# Reading an antibody interface with a DUF4326 protein, mutant by mutant

The target is a DUF4326 domain-containing protein from Pseudomonadota.

Target sequence: MTPQRVQLSRKKGWRMPPNTISVARPGRWGNPFSVLPELAPGTPVGRYVAMPNVEEAVAAFRRWLEEDPAGRRLAEEAKAQLAGRNLACWCPLDGPCHAQVLLELVNSRS

Starting antibody Fv, with its heavy chain (HC) and light chain (LC) each numbered sequentially: VH: EVQLVQSGAEVKKPGASVKVSCKASGYTSTDYSYHWVRQAPGQGLEWIGGIFLDDGYTKYRRKFQGRVTMTADTSTSTVYMELSSLRSEDTAVYYCTRYEWGGPLRTLDYWGQGTLVTVSS VL: DVQVTQSPSSLSASVGDRVTITCRSSQSLYNYDTPQSLSWYLHKPGKAPQLLIYGVSNRDSGVPDRFSGSGSGTDFTLTISSLQPEDFATYYCLQEYLLPMTFGQGTKVEIK

Here is the predicted structure of the unmutated complex.
Amino acid sequence: MTPQRVQLSRKKGWRMPPNTISVARPGRWGNPFSVLPELAPGTPVGRYVAMPNVEEAVAAFRRWLEEDPAGRRLAEEAKAQLAGRNLACWCPLDGPCHAQVLLELVNSRS
Amino acid sequence: EVQLVQSGAEVKKPGASVKVSCKASGYTSTDYSYHWVRQAPGQGLEWIGGIFLDDGYTKYRRKFQGRVTMTADTSTSTVYMELSSLRSEDTAVYYCTRYEWGGPLRTLDYWGQGTLVTVSS
Amino acid sequence: DVQVTQSPSSLSASVGDRVTITCRSSQSLYNYDTPQSLSWYLHKPGKAPQLLIYGVSNRDSGVPDRFSGSGSGTDFTLTISSLQPEDFATYYCLQEYLLPMTFGQGTKVEIK
């Protein structure tokens, strides 16, 4: 089975599929670029950085994984720990999510 | 049924360390994290920190950074909190509690019975 | 860090009264990729805290219908529609949206 995004749900009866790891906040795999449109873009909020929308948050996450020393360390840990797993988050499946960035990163053979 | 059972009360002198254990029984998985919360006499509840069992990730409240270490032994379903350089203001009841981060609840749903730590000279 | 502030710090009420407790966060808990993570706990001396409401408005299993939660963004409310003798306790809100998790300072509900 090709690893897929999964959407978390509070709907009664919903259960996590097998071979699935949550990458949602507040866990370590959560996107540090948080959609907080009330704040100026770039405003620090604890360990997170405010972004105006999900597209920019996901783009910033992708850049961070590639360019920032802390992001590169997380990317290497993700390759070791998330490869071959479905990745779950609260984001709608038909919209952007950092989970897709992680899926692409960890399941690439190049 | 999930139960969280903590180690017994401790009496310590200032400057010492204490290590409290919390054993989970019942259904467990790596999709949970365990958190420690304390209540000093006359005070409210205070979050100290947490540990995620899947990968060992820890986060501590800033005031405890450098004095607290949280660890887990997944083979025995036991988590630990060690607090060092104890002060009299660390006298409190310390609770362990479980957080479902991988599923739909996303709350602290089960609590241990509490462990009284008394720091007195 | 997100701070949460409860109001009032204490209140006196009689059995049968409607009780309302508010919790205000220093920032919105509303987010595209995270459901609102605000919960309410009951705490009595000598006992572990007990979950009442999670995710703003969801009652935990076994919690009586007289307890309800509401709100969004920065303003949240716990309501006890008809106070019972067993409801005299201290109530806490907790934001679990961002680490560090933070409790409100508590609201002590006392018998009048």

All structures and outcomes here come from computer predictions assessed at the binding interface, not from measurements.

## 1. HC Tyr99

What does alanine in place of HC Tyr99, in CDR-H3, do? Predicted affinity falls sharply, and the starting design remains the running best. The tyrosine only grazes target Pro26, yet the mutant cannot be placed reliably on the target. So slight a contact does not explain the loss; the large side chain may also support the shape of its own loop.

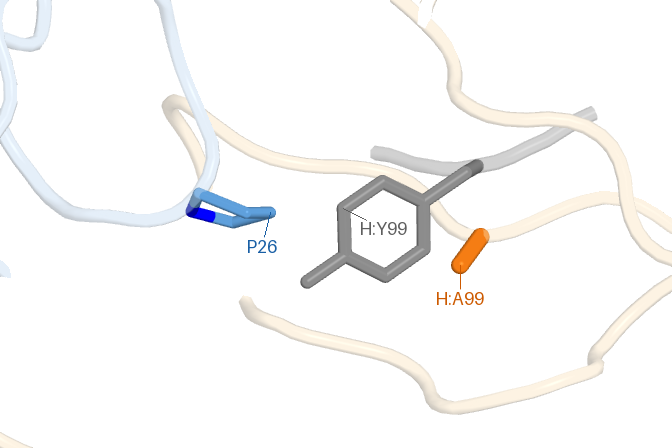
Alanine in place of HC Tyr99 near target Pro26, with the old side chain gray, the new one orange and the target residue blue. Only one of the repeated predictions is pictured each time, with dashes for its possible hydrogen bonds; a bond that most other predictions lack is treated as absent in the text.

## 2. LC Thr34

How does CDR-L1 respond to glycine in place of LC Thr34? This mutant ranks far worse and is set aside. The threonine lightly brushes target Arg25 and Trp90, while with glycine no dependable binding arrangement emerges. Glycine both removes a side chain and frees the backbone, so a looser loop may be the cause.

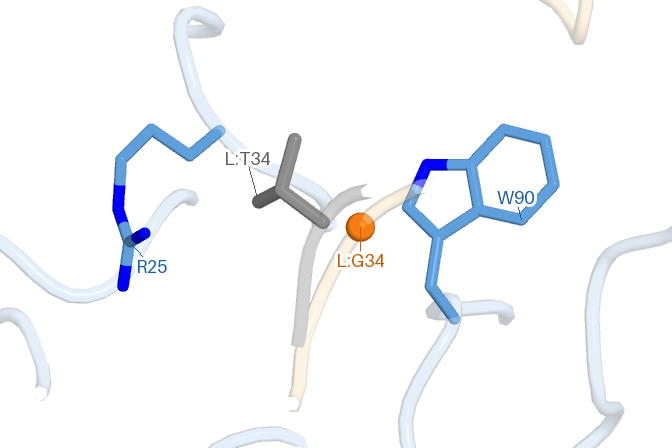
Glycine in place of LC Thr34, with target Arg25 and Trp90.

## 3. LC Leu98

What follows from tryptophan in place of LC Leu98, in CDR-L3? The replacement is predicted to be tolerated, without a gain that would change the running best. Leucine just reaches target Val45, whereas tryptophan rests against both Val45 and Leu36 of the target. Extra hydrophobic contact here apparently adds little.

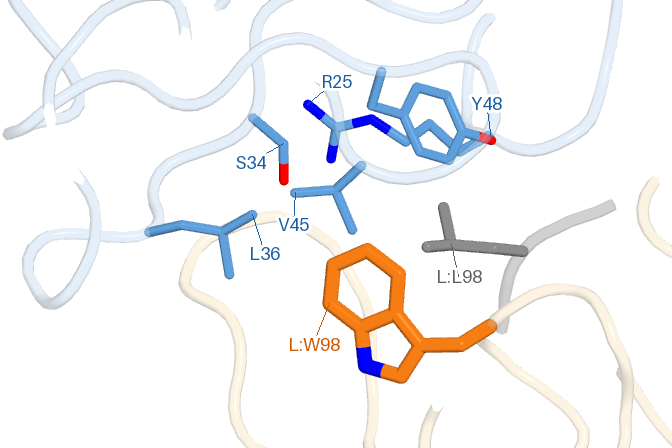
Tryptophan in place of LC Leu98, with target Arg25, Ser34, Leu36, Val45 and Tyr48.

## 4. HC Tyr99 and LC Asp33

What if leucine in place of HC Tyr99 comes with asparagine in place of LC Asp33? Predicted affinity is much lower, and neither is kept. In the running best, LC Asp33 of CDR-L1 forms a salt bridge with target Arg25 and lies against target Cys91, while HC Tyr99 skims target Pro26.

The mutant's position on the target is too uncertain to read new contacts. Asparagine lacks the charge for that salt bridge, a plausible cost, but the leucine could be responsible as well.

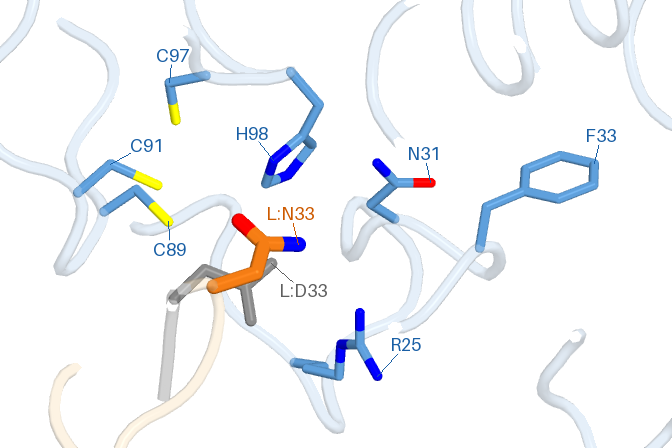
Asparagine in place of LC Asp33, among target residues including Arg25, Asn31 and Cys91.

## 5. HC Tyr99 and HC Trp101

How does CDR-H3 fare with arginine in place of HC Tyr99 and aspartate in place of HC Trp101? The mutant is predicted to bind more weakly, so the running best stands. The tyrosine and tryptophan make only glancing contact with target Pro26 and Ser22, respectively, and the mutant yields no trustworthy complex. Exchanging both aromatic rings for charged groups may disturb the loop, though the two effects cannot be separated here.

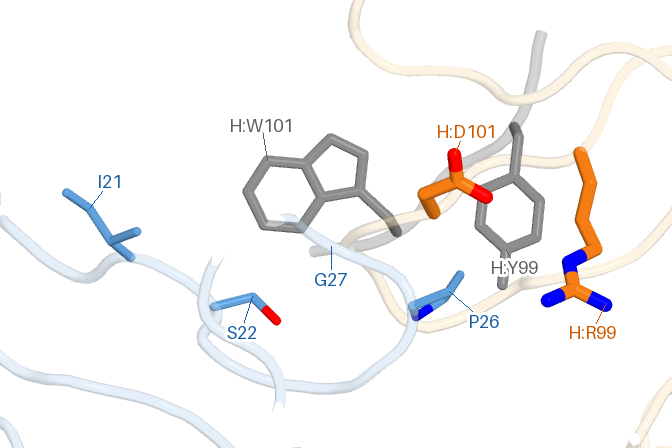
Arginine in place of HC Tyr99 and aspartate in place of HC Trp101, with target Ile21, Ser22, Pro26 and Gly27.

## 6. HC Tyr57 and HC Leu105

What comes of serine in place of HC Tyr57, in CDR-H2, together with glycine in place of HC Leu105, in CDR-H3? Predicted affinity is about unchanged, and the pair is not carried forward.

The tyrosine leans on target Arg47, which the serine scarcely reaches, but HC Phe52 now meets that arginine and may compensate. At HC position 105, leucine and glycine alike only brush target Arg10. Neither original side chain seems essential in this setting.

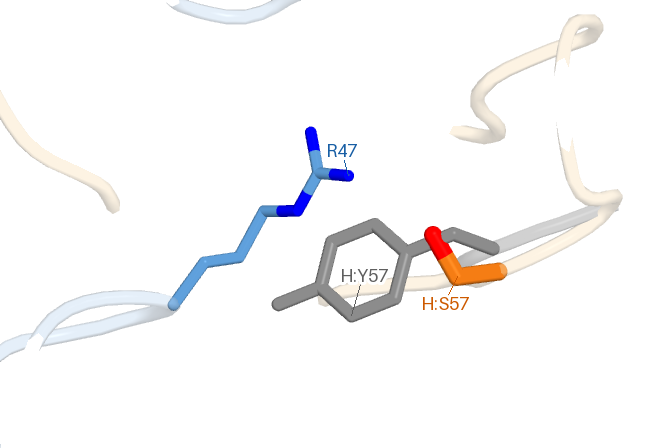
Serine in place of HC Tyr57 near target Arg47, with the old binder laid onto the new pose.

## 7. HC Arg106

What is the effect of glutamine in place of HC Arg106, in CDR-H3? Predicted affinity rises, and this mutant becomes the running best. The arginine hydrogen-bonds to the backbone of target Arg25 and rests on target Trp90, but it also holds a positive charge close to target Arg10. Glutamine keeps the tryptophan contact and gives up both the hydrogen bond and the charge, so relief of repulsion is a likely explanation.

Other contacts change too. Target Arg47 gains backbone hydrogen bonds with HC Tyr60 and LC Leu99, comes near the like-charged HC Lys59 and parts from HC Tyr57. LC Gln36 loses its backbone hydrogen bond to target Arg10.

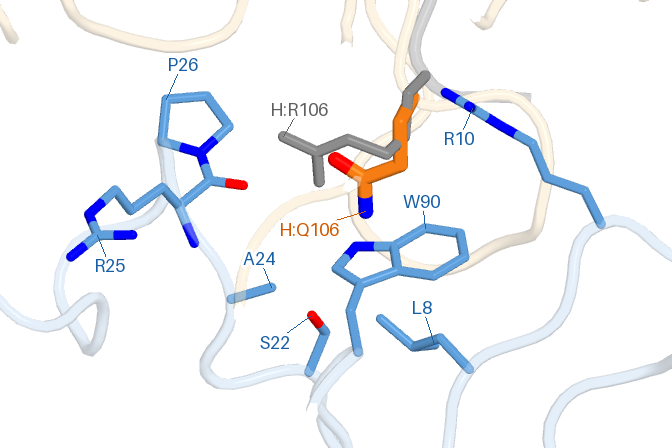
Glutamine in place of HC Arg106, among target residues including Arg10, Arg25 and Trp90.

## 8. LC Pro35

What happens with tryptophan in place of LC Pro35, in CDR-L1? The replacement is predicted to be severely damaging and is dropped. Proline fits against target Arg10 and Trp90, whereas the mutant finds no convincing placement. The bulky ring may not fit there, or the loop may depend on proline's rigid backbone.

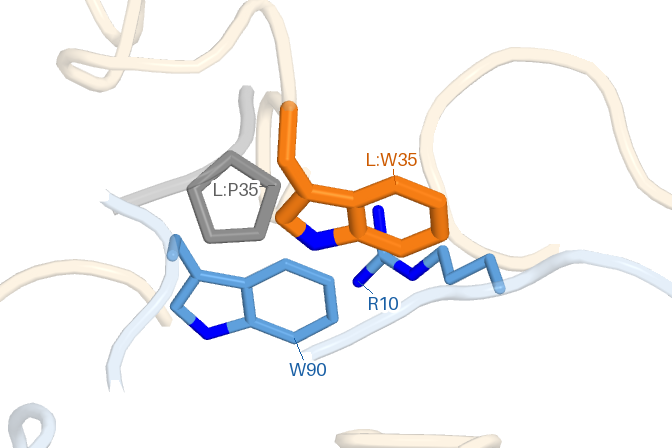
Tryptophan in place of LC Pro35 near target Arg10 and Trp90, with the mutant laid onto the earlier design's pose.

## 9. LC Leu98

How does glycine in place of LC Leu98 compare? It ranks worse, leaving the running best as it is. In that design the leucine lies against target Leu36 and Tyr48, while glycine makes no lasting contact. The backbone hydrogen bonds from HC Tyr60 and LC Leu99 to target Arg47 also disappear. Although the bulk of tryptophan brings no gain in the starting design, having a side chain here may help seat CDR-L3.

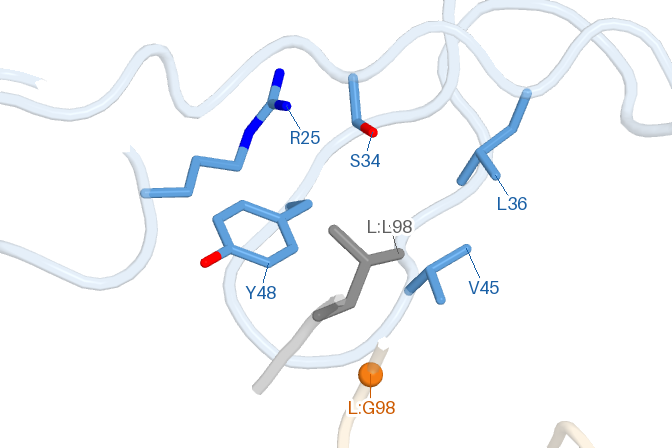
Glycine in place of LC Leu98, with target Arg25, Ser34, Leu36, Val45 and Tyr48.

## 10. HC Trp101 and LC Thr34

What results from combining aspartate in place of HC Trp101 with glycine in place of LC Thr34? Predicted affinity falls, and both are discarded. In the running best, the tryptophan presses on target Ser22 and the threonine hydrogen-bonds to target Arg25. Aspartate offers a backbone hydrogen bond to that serine instead, while glycine only grazes target Trp90.

Nearby, LC Tyr32 leaves target Cys91, Pro92 and Pro96 for target Val35, and LC Asp33 takes up the cysteine. This rearrangement fits the idea that threonine steadies CDR-L1, but either replacement could contribute to the loss.

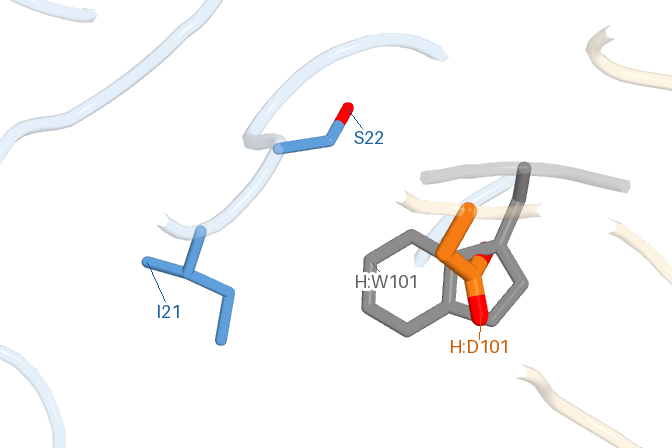
Aspartate in place of HC Trp101, with target Ile21 and Ser22.

## 11. HC Asp54

What does phenylalanine in place of HC Asp54, in CDR-H2, do? The mutant is predicted to bind more tightly and becomes the running best, retaining HC Gln106. Neither residue touches the target consistently in this comparison, so direct contacts do not explain the gain. Elsewhere, LC Leu98 comes to rest on target Arg25, and LC Leu99 loses its backbone hydrogen bond with target Arg47. Possibly a nonpolar group is easier to hold beside the interface than a charge that prefers water.

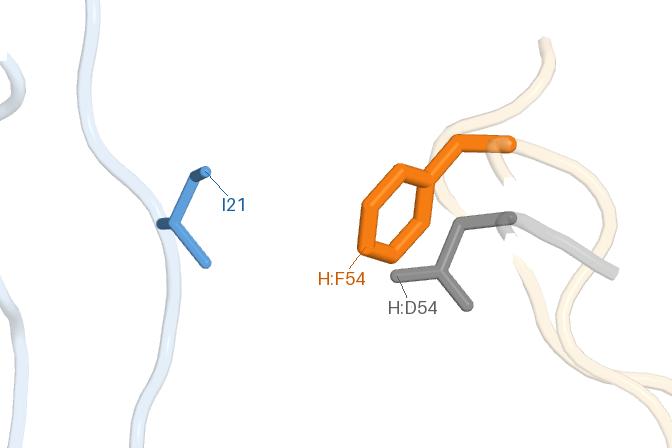
Phenylalanine in place of HC Asp54, with target Ile21.

## 12. LC Leu98

What changes with lysine in place of LC Leu98? Predicted affinity stays about level, and the running best keeps its leucine. That leucine sits against target Arg25 and Tyr48, whereas lysine only skims target Leu36 and Glu38.

The binder also shifts. HC Phe52 meets target Pro26 and Arg47, HC Phe54 meets target Gly27, and HC Lys59 no longer lies near the like charge of target Arg47. However, target Arg28 loses its salt bridge with HC Asp55 and its contact with HC Tyr57. These gains and losses may roughly cancel.

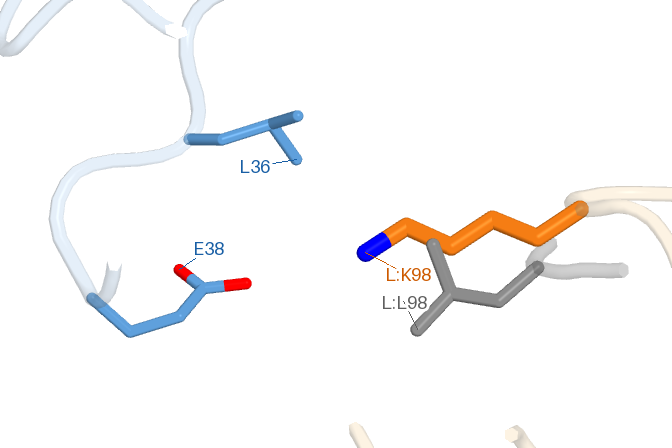
Lysine in place of LC Leu98 near target Leu36 and Glu38, with the old binder laid onto the new pose.

## 13. LC Tyr97 and LC Leu98

How does CDR-L3 fare with leucine in place of LC Tyr97 and aspartate in place of LC Leu98? Predicted affinity is higher, and both replacements join the running best. At LC position 97, a hydrogen bond to the backbone of target Val35 gives way to packing against target Arg25. At LC position 98, leucine's contacts with target Arg25 and Tyr48 are exchanged for a salt bridge to target Arg47 and a hydrogen bond to target Tyr48, with aspartate nestling against both.

LC Tyr32 meanwhile gains target Val35 and loses target Pro96. The new charge pairing is an attractive explanation, but neither replacement is tested alone, so the credit belongs to the pair.

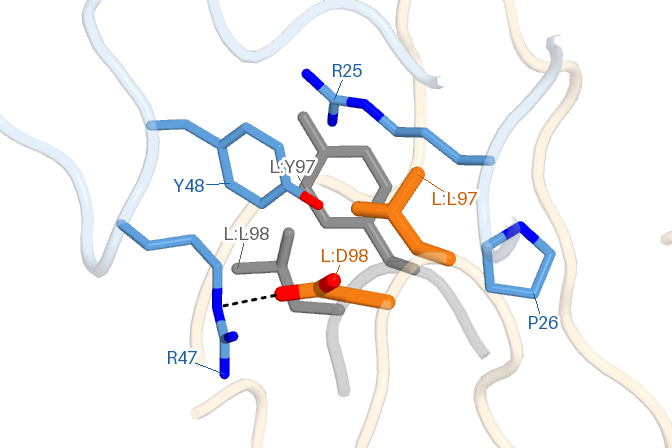
Leucine in place of LC Tyr97 and aspartate in place of LC Leu98 near target Arg25, Pro26, Arg47 and Tyr48, with the old binder laid onto the new pose.

## 14. HC Tyr99

What does arginine in place of HC Tyr99 do by itself? The mutant ranks about the same, so the tyrosine stays. Both side chains lie against target Pro26, although LC Leu97 loses its contact with target Arg25 in the mutant. Arginine's long chain and flat tip may stand in for tyrosine in a way that alanine cannot. This casts some suspicion on HC Asp101 in mutant 5, though the surrounding sequence differs.

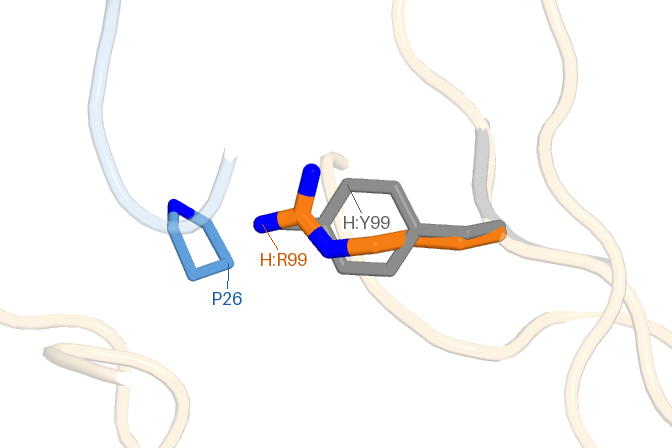
Arginine in place of HC Tyr99, with target Pro26.

## The resulting design and what the target favors

Mutant 13 is the overall best and ranks far better than the start, with a confidently predicted interface. It carries HC Phe54, HC Gln106, LC Leu97 and LC Asp98.

Its sequence: VH: EVQLVQSGAEVKKPGASVKVSCKASGYTSTDYSYHWVRQAPGQGLEWIGGIFLFDGYTKYRRKFQGRVTMTADTSTSTVYMELSSLRSEDTAVYYCTRYEWGGPLQTLDYWGQGTLVTVSS VL: DVQVTQSPSSLSASVGDRVTITCRSSQSLYNYDTPQSLSWYLHKPGKAPQLLIYGVSNRDSGVPDRFSGSGSGTDFTLTISSLQPEDFATYYCLQELDLPMTFGQGTKVEIK

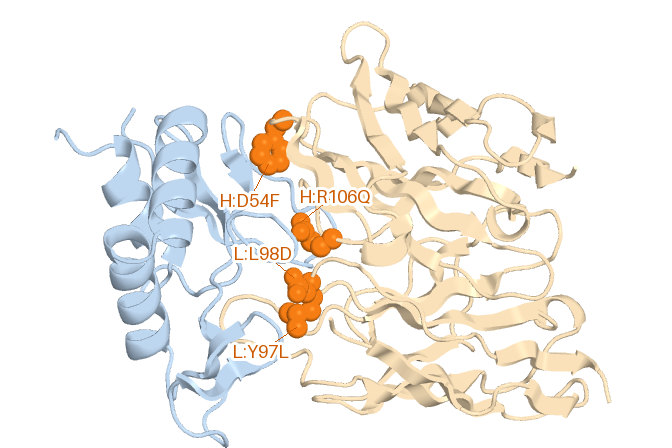
The whole final complex, with the target pale blue, the binder pale orange and the side chains that differ from the start as orange spheres.

The site is rich in arginine, and the predictions favor meeting it with acidic or neutral side chains. In the final model, HC Asp55, HC Glu100 and LC Asp98 form salt bridges with target Arg28, Arg15 and Arg47, respectively. LC Asp98 is favored in combination with LC Leu97, and neutral glutamine is preferred to arginine at HC position 106, beside target Trp90.

Around these charges, the predictions favor rings and other packing groups: tyrosine or arginine at HC position 99 against target Pro26, proline at LC position 35 against target Trp90, and phenylalanine at HC position 54, which does reach target Ile21 in the final model. HC Trp101 also covers target Ser22, Pro26 and Gly27, and LC Tyr32 lies against target Val35, Val54 and Cys91.

The predictions argue against a positive charge near target Arg10, alanine at HC position 99, glycine at LC position 34 or 98, and tryptophan at LC position 35. Even a residue that hardly meets this target may be worth keeping for the loop it supports.